A minibinder against methylated-DNA--protein-cysteine methyltransferase

The surface covered by the binder brings together a strand and its adjoining loop, the end of one helix, and part of another near the C-terminus. It belongs to methylated-DNA--protein-cysteine methyltransferase, a DNA repair enzyme, here from Gammaproteobacteria.

Target sequence: MTNLFNRYHTTLASPLGEVLITGDGEHINGVYLTQHKDFLALKQNSQRQADVFEQACQQLQEYFAGTRQQFDLPLKQPGTEFQQTVWQALQKLPAGKTVSYGDICQAINKPRAFQAVGAANGANKIAIIVPCHRVVGKNGSLTGYAGGLTAKQWLLDHEKGHSIR

Starting binder, a helical protein of 70 residues: MKEFEEKLKKLAETFSKQEPNQEVIKAFFLYLGYEVRRFIRQNNLSEEELKELKKIVKEVIKEYLEKISQ

Modelled complex:
């Protein structure tokens, strides 16, 4: 029981549709947008328990309402040491700005790890809160996003619009 | 203005597909309000444009409420 990720879930209404939040009772394990390939399976194979996610829901609502740009939530997602390093670097990225995959490579002191950084970025299970959407191609191309490119563009536009509040 | 109207209609459509309960309806109005305030802040709207915007917002709200009452 203590080693099982995604035991609980809740959903949150958002401008991007239903947002699925998963956790183990102590940590947030995932945040998924409706276009994520695992959205339905994670929802179906976990127990709805809204009270576990009260703080996560409040902070995400504030984010969507433009009053929050940083999150203060206990996070834990399964991954390799390399993935964890990449995800920790993502959490330092400010809202309203983007970086390249190469910038992440330099930040983790692995300047040639472009493919691996891209793969780790795409493997992020905690959308929005761990801001993998803020990593773009060197020419500004969105390249990919597990929640879909429309959602990625929406998140970037949203973050630019309230950065001066 | 046409692009912003399409954005508001999409917001309403997105929320109309979700089970209408008090929290979902409250969230729709919260996010609608944010988008309208952001648009006004980011643009120098004339008095005529503000009248048009008010009309658009009222119609979007009317359509949303009609859809969730079905």
């Amino acid at each position: 029981m203590t080693n099982l990720f995604n035991r609980y879930h809740t959903t949150l209404a958002s401008p991007l549709g239903e947002v699925l939040i998963t956790g183990d009772g102590e940590h947030i394990n995932g945040v998924y947008l409706t276009q994520h390939k695992d959205f339905l399976a994670l929802k179906q194979n976990s127990q709805r328990q809204a009270d576990v996610f009260e703080q996560a829901c409040q902070q995400l609502q504030e984010y969507f309402a433009g009053t929050r740009q940083q999150f203060d939530l206990p996070l834990k997602q399964p991954g390799t040491e390399f993935q964890q390093t990449v995800w920790q670097a993502l959490q330092k990225l400010p809202a309203g700005k983007t970086v390249s995959y190469g910038d992440i490579c330099q930040a983790i002191n692995k300047p040639r790890a472009f493919q691996a950084v891209g793969a780790a970025n795409g493997a992020n299970k905690i959308a929005i809160i761990v801001p993998c959407h803020r990593v773009v191609g060197k020419n500004g191309s969105l390249t990919g996003y597990a929640g879909g490119l429309t959602a990625k563009q929406w998140l970037l536009d949203h973050e630019k619009g309230h950065s001066i509040r | 203005m046409k692009e912003f109207e399409e954005k508001l209609k999409k917001l309403a459509e997105t929320f109309s597909k979700q089970e209408p309960n008090q929290e979902v309806i409250k969230a729709f109005f919260l996010y609608l309000g944010y988008e309208v305030r952001r648009f006004i802040r980011q643009n120098n709207l004339s008095e005529e444009e503000l009248k048009e915007l008010k009309k658009i917002v009222k119609e979007v709200i009317k359509e949303y409420l009609e859809k969730i009452s079905q």

On the target, Ala13, Ser14, Pro15 and Gly17 line the strand and loop, Gln61, Phe64 and Ala65 lie on the neighbouring helix, and Trp154, Asp157 and His158 lie on the C-terminal one. All structures and binding effects here come from prediction, so they are plausible estimates and not measurements. Each variant is made from the running best, initially the starting binder, and compared with it.

1. T14Y/Y31I/R38V sends computed binding sharply down. In the starting binder, Thr14 on the first helix grazes the target loop. On the second helix, Tyr31 rests against target Pro15, Phe64 and Ala65, and Arg38 hydrogen-bonds to the backbone of target Asp157. Isoleucine lacks the broad ring and valine cannot make that bond, but the variant has no reliable placement on the target, so the cause stays open.

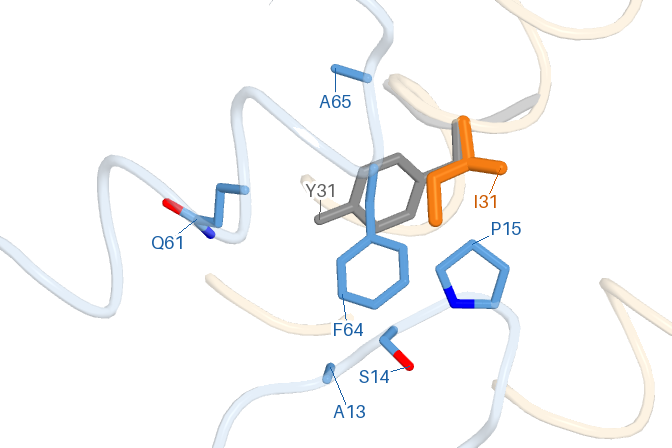
Y31I laid onto the earlier design's pose, with the old side chain gray, the new one orange, and target residues, including Pro15, Phe64 and Ala65, blue. Dashes in these pictures mark polar contacts in a single prediction; the text counts only contacts that most of the models share.

2. With F15W/E35S/R38F, predicted affinity is far lower. Binder Phe15, on the first helix, lies against target Ala13 and Ser14, whereas binder Glu35 has no regular partner. No dependable complex emerges after the change. Tryptophan may be too bulky for this stretch of small residues, and phenylalanine at binder position 38 cannot donate arginine's hydrogen bond.

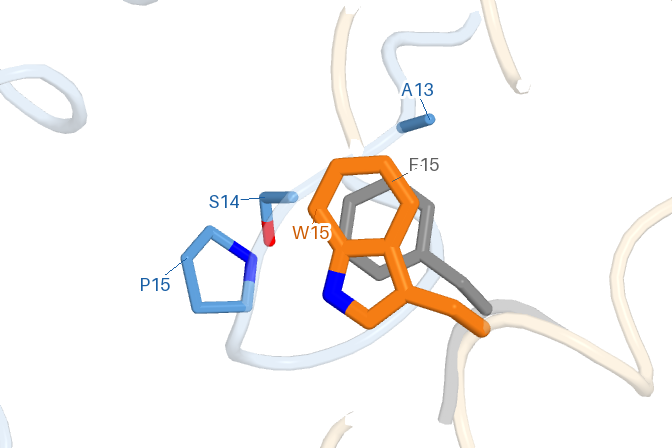
F15W overlaid on the earlier design's pose, beside target Ala13, Ser14 and Pro15.

3. L30W/R41F/Q42M makes the modelled interaction much weaker. All three positions are on the binder's second helix, where Leu30 meets target Ala65, Gln42 skims target Gly161, and Arg41 makes no lasting contact. The variant finds no convincing position. Crowding by tryptophan near target Ala65 is a plausible cause, though the substitutions are not tested separately.

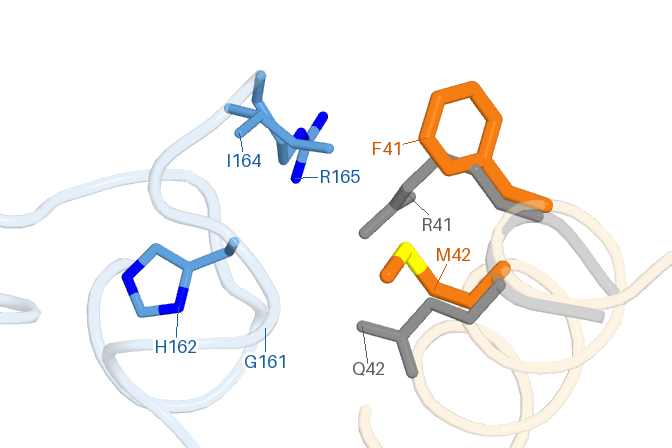
Q42M and R41F superimposed on the earlier design's pose, near target Gly161, His162, Ile164 and Arg165.

4. Computed binding falls steeply with L11V/F15W/Q42M. Binder Leu11 and Phe15, a turn apart on the first helix, together cover target Ala13 through Pro15. Shortening one while enlarging the other may spoil their joint fit. As in the earlier variant with Trp15, the binding arrangement becomes uncertain.

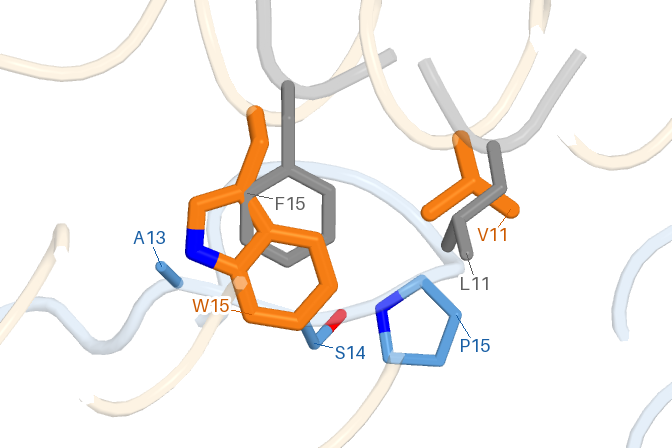
F15W and L11V beside target Ala13, Ser14 and Pro15.

5. F15V/Y31H gives a much lower predicted affinity. The two original binder rings span the target from Ala13 across Pro15 to Phe64 and Ala65. Valine is smaller than phenylalanine, and histidine smaller and more polar than tyrosine, so lost nonpolar coverage is a reasonable inference, although there is no trustworthy complex to inspect.

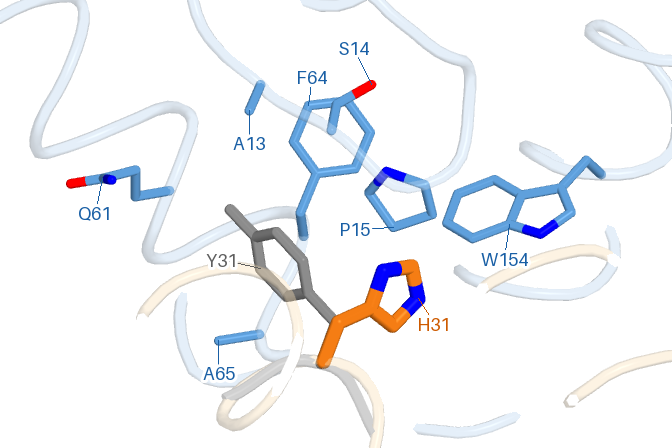
Y31H laid onto the earlier design's pose, among target residues including Pro15, Gln61, Phe64 and Ala65.

6. Under L11A/Y31H, the modelled interaction again gets far weaker. Binder Leu11 and Tyr31 approach target Pro15 from different helices, and a proline ring is a good partner for both aliphatic and aromatic side chains. Trimming both probably leaves it poorly covered, and the binder no longer has a well-defined position.

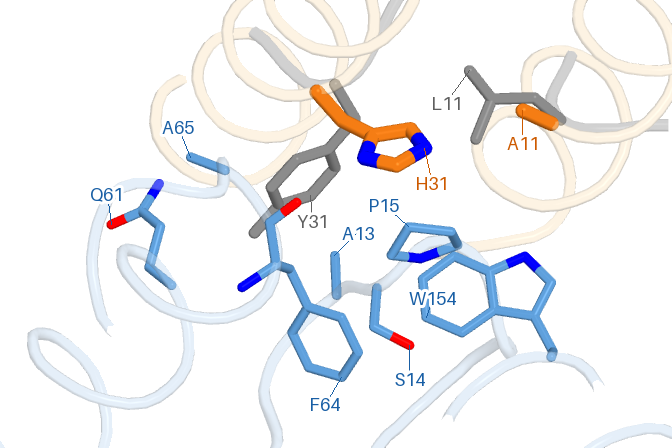
Y31H and L11A with target residues including Pro15, Phe64, Ala65 and Trp154.

7. F15H/Q42M leaves predicted affinity about the same, and the starting binder remains the running best. Binder His15 only brushes target Ala13 through Pro15, Met42 has no steady partner, and Gln18 loses contact with target Gly17. In apparent compensation, binder Leu30 reaches target Gln61, while binder Tyr31 meets target Ser14 and hydrogen-bonds to the backbone of Ala13. Phenylalanine thus seems dispensable at position 15, and Q42M alone is unlikely to explain variants 3 and 4.

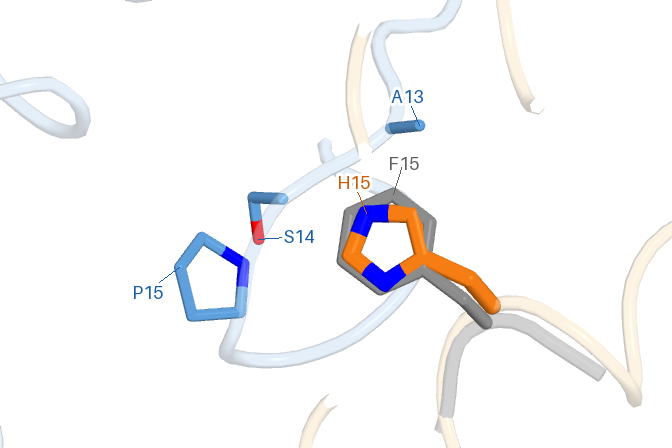
F15H next to target Ala13, Ser14 and Pro15.

8. Y31F/R41I brings computed binding down. Binder Phe31 keeps the contacts with target Pro15, Phe64 and Ala65 and adds Gln61, while binder position 41 stays out of contact. Elsewhere, binder Leu30 loses target Ala65, and binder Tyr34 loses target Gly66 and His158. The ring appears sufficient for local packing, but either substitution may alter how the second helix sits.

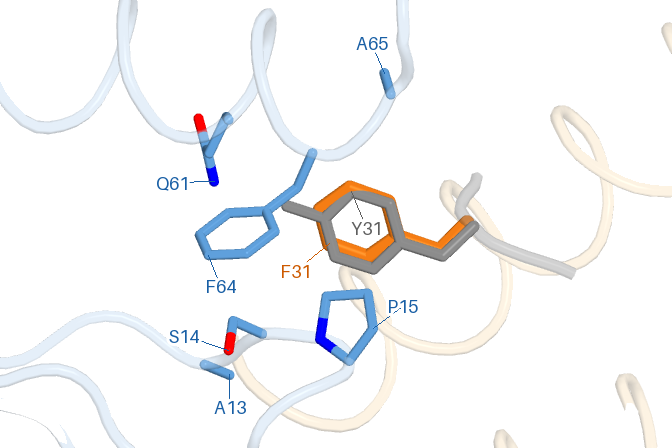
Y31F among target residues including Pro15, Gln61, Phe64 and Ala65.

9. Predicted affinity is far lower for Y31L/R38L/R41E. The binder gives up both the ring against target Pro15 and Phe64 and the hydrogen-bond donor facing target Asp157, and it cannot be placed with confidence. As in variant 1, aliphatic replacements at positions 31 and 38 seem a poor exchange, although the charge reversal at position 41 may contribute.

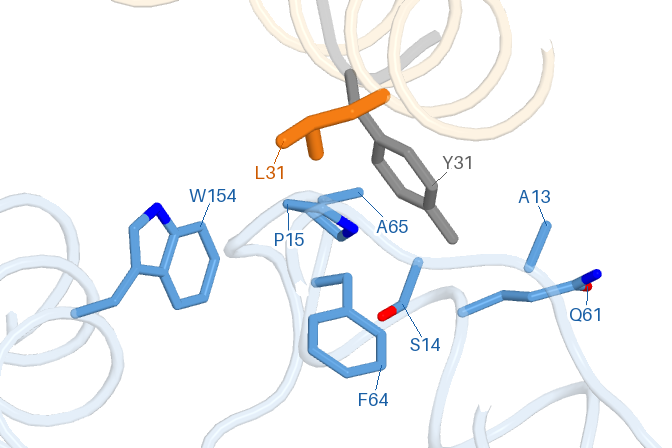
Y31L with target residues including Pro15, Phe64, Ala65 and Trp154.

10. F15H/Y34E weakens the modelled interaction greatly. Binder Tyr34, on the second helix, bridges target Ala65, Gly66 and His158, and the variant yields no credible complex. Because His15 is tolerated in variant 7, suspicion falls on Glu34, which puts a charge that is costly to bury in place of a flat ring.

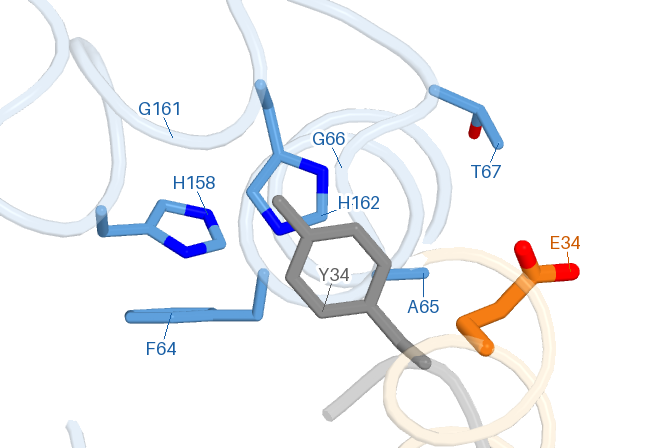
Y34E facing target residues including Ala65, Gly66 and His158.

11. With Y31R/Y34N/E35F, computed binding drops a long way. Both binder tyrosines flanking target Ala65 give way to strongly polar side chains, and no clear binding arrangement survives. A new ring at binder position 35, previously without a steady partner, evidently does not make up for them.

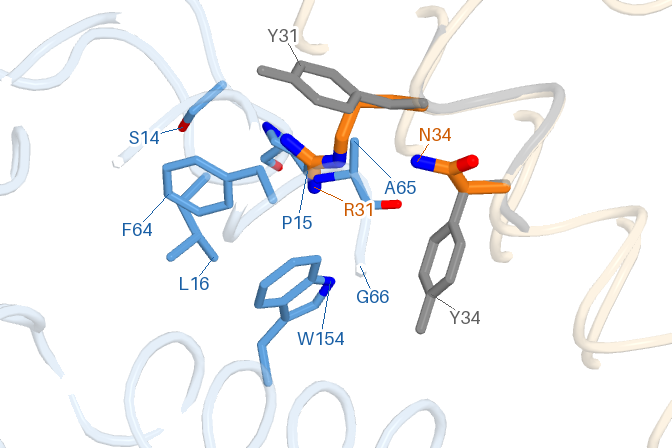
Y34N and Y31R overlaid on the earlier design's pose, near target Pro15, Phe64, Ala65 and Gly66.

12. F15L/A27S/K58E raises computed binding sharply and becomes the running best, with all three substitutions carried forward. On the binder's second helix, Ala27 has no regular contact, but Ser27 hydrogen-bonds to target Gln61, a natural partner for a small hydroxyl. Binder Leu15 touches target Ala13 through Pro15 only lightly, and Glu58, on the third helix, makes no steady contact. Binder Tyr31 gains contact with target Ser14 and a hydrogen bond to the Ala13 backbone. Those gains also appear in variant 7 without net benefit, which points toward the serine bond without isolating it.

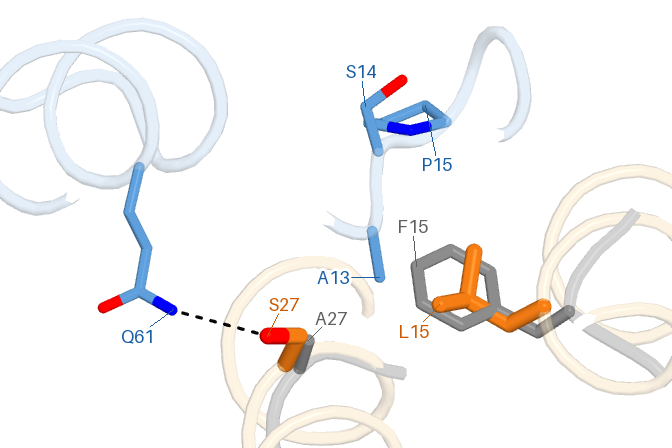
F15L and A27S with target Ala13, Ser14, Pro15 and Gln61.

13. L11Y/E35L makes predicted affinity much lower. In the running best, binder Leu11 sits against target Pro15, and binder Glu35 grazes target Trp154 and His158. Tyrosine may be too large for the first site, or the second may prefer a polar residue. The variant's placement is too uncertain to distinguish these possibilities.

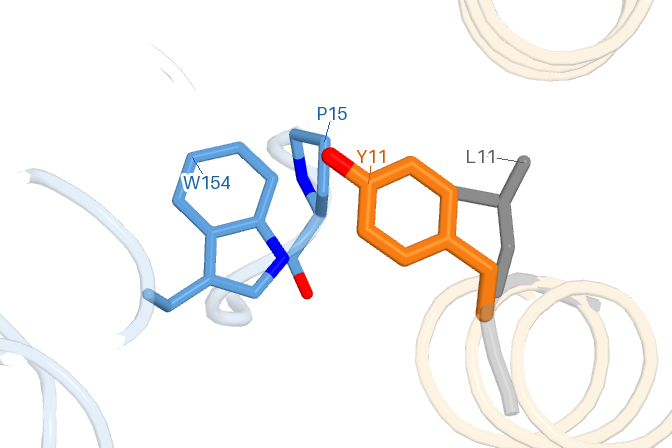
L11Y superimposed on the earlier design's pose, beside target Pro15 and Trp154.

14. The modelled interaction gets stronger with Q18F/Y34W, and both substitutions join the running best. In the loop after the binder's first helix, Phe18 keeps glutamine's contacts with target Ala13 and Gly17 and extends to Glu18. Binder Trp34 covers target Ala65, Gly66 and His158, as tyrosine does, with a larger ring system. Binder Arg38 gains a hydrogen bond to the backbone of target His158, while binder Val24 and Leu30 ease away from target Ala13 and Ala65, respectively. Broad rings plausibly suit both patches because alanine and glycine leave the backbone accessible, though the credit cannot be divided.

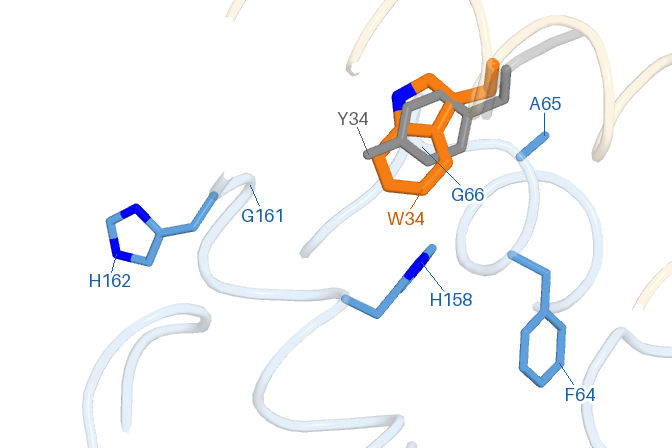
Y34W with target residues including Ala65, Gly66 and His158.

15. E3D/F18L/E35V takes computed binding far down. Binder Leu18 retains target Ala13 and Glu18 but loses Gly17, and binder Val35 lacks glutamate's light touch on target Trp154. Position 3 makes no steady contact in either form. Binder Arg38 loses its bond to target His158, while binder Val24 and Leu30 recover their earlier packing. Much of the preceding rearrangement is thus undone, perhaps through loss of the ring, though valine and aspartate are also poorer helix formers than glutamate.

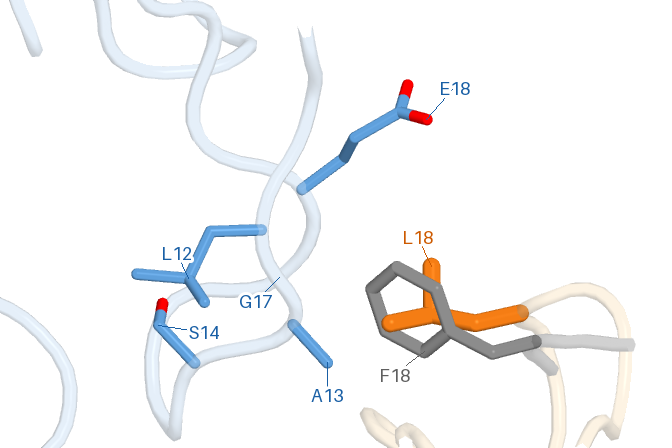
F18L beside target residues including Ala13, Gly17 and Glu18.

16. For L15I/R38F, predicted affinity is lower. Binder Ile15 sits more firmly against target Ala13 and Ser14, and binder Phe38 lies against target Lys160, Gly161 and Ile164. However, the hydrogen bonds from binder Arg38 to the target His158 backbone and from binder Ser27 to target Gln61 both disappear. The added packing seems to be worth less than these polar links.

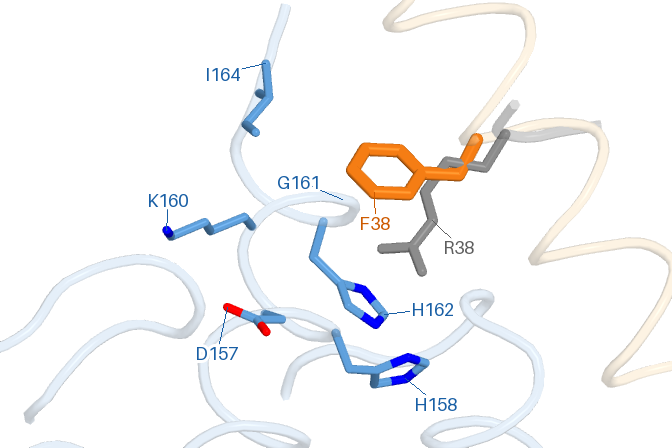
R38F among target residues including His158, Lys160, Gly161 and Ile164.

17. V24I/E35R/Q42F leaves the modelled interaction far weaker. Binder Ile24, like valine, only skims target Ala13. Binder Arg35 lies against target Trp154 and hydrogen-bonds to His158, and binder Phe42 reaches target Ile164. These contacts look favorable and do not explain the decline.

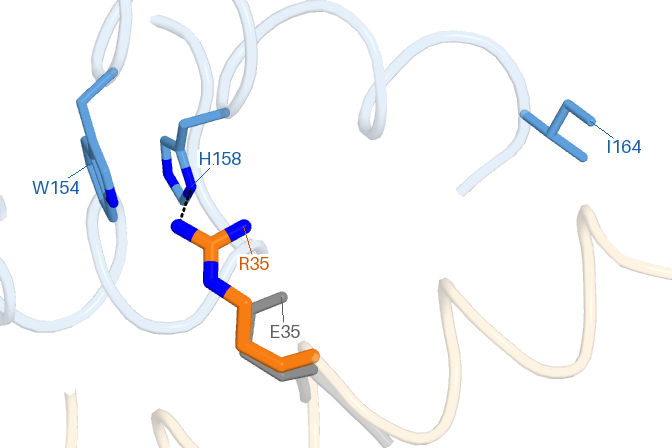
E35R with target Trp154, His158 and Ile164.

The best design overall is variant 14, which carries F15L/Q18F/A27S/Y34W/K58E. Its predicted affinity is far higher than that of the starting binder, and its interface is modelled with confidence.

Final sequence: MKEFEEKLKKLAETLSKFEPNQEVIKSFFLYLGWEVRRFIRQNNLSEEELKELKKIVEEVIKEYLEKISQ

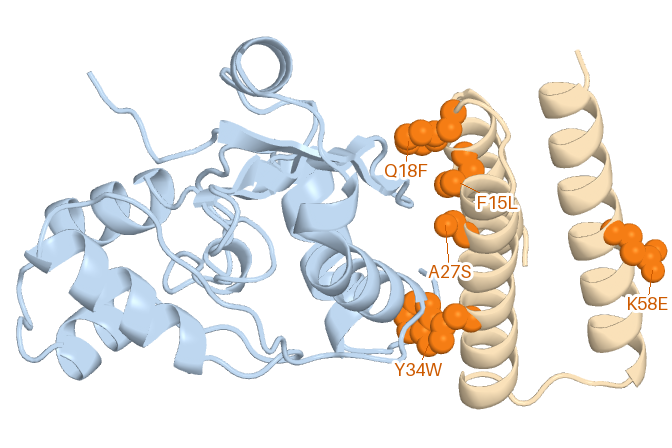
The whole final complex, with the target pale blue, the binder pale orange, and side chains that differ from the start shown as orange spheres.

The predictions favor a binder that lays aromatic rings over this target's small residues and exposed backbone. At the centre, binder Tyr31 contacts target Ser14, Pro15, Gln61, Phe64 and Ala65 and hydrogen-bonds to the Ala13 backbone. To either side, binder Phe18 covers target Ala13, Gly17 and Glu18, and binder Trp34 covers target Ala65, Gly66 and His158. Leucines at binder positions 11 and 30 fit against target Pro15 and Gln61, respectively. Two further polar links complete the interface, from a small hydroxyl at binder position 27 to target Gln61 and from arginine at position 38 to the target His158 backbone.

The predictions disfavor replacing binder Tyr31 or Arg38, removing the ring at position 18 or 34, changing the size of Leu11, and placing tryptophan at position 15 or 30, where leucine serves. These cautions are inferences, since every variant combines substitutions. Extra contact toward the target's C-terminus does not guarantee higher predicted affinity, which is highest when the rings and hydrogen bonds are kept together.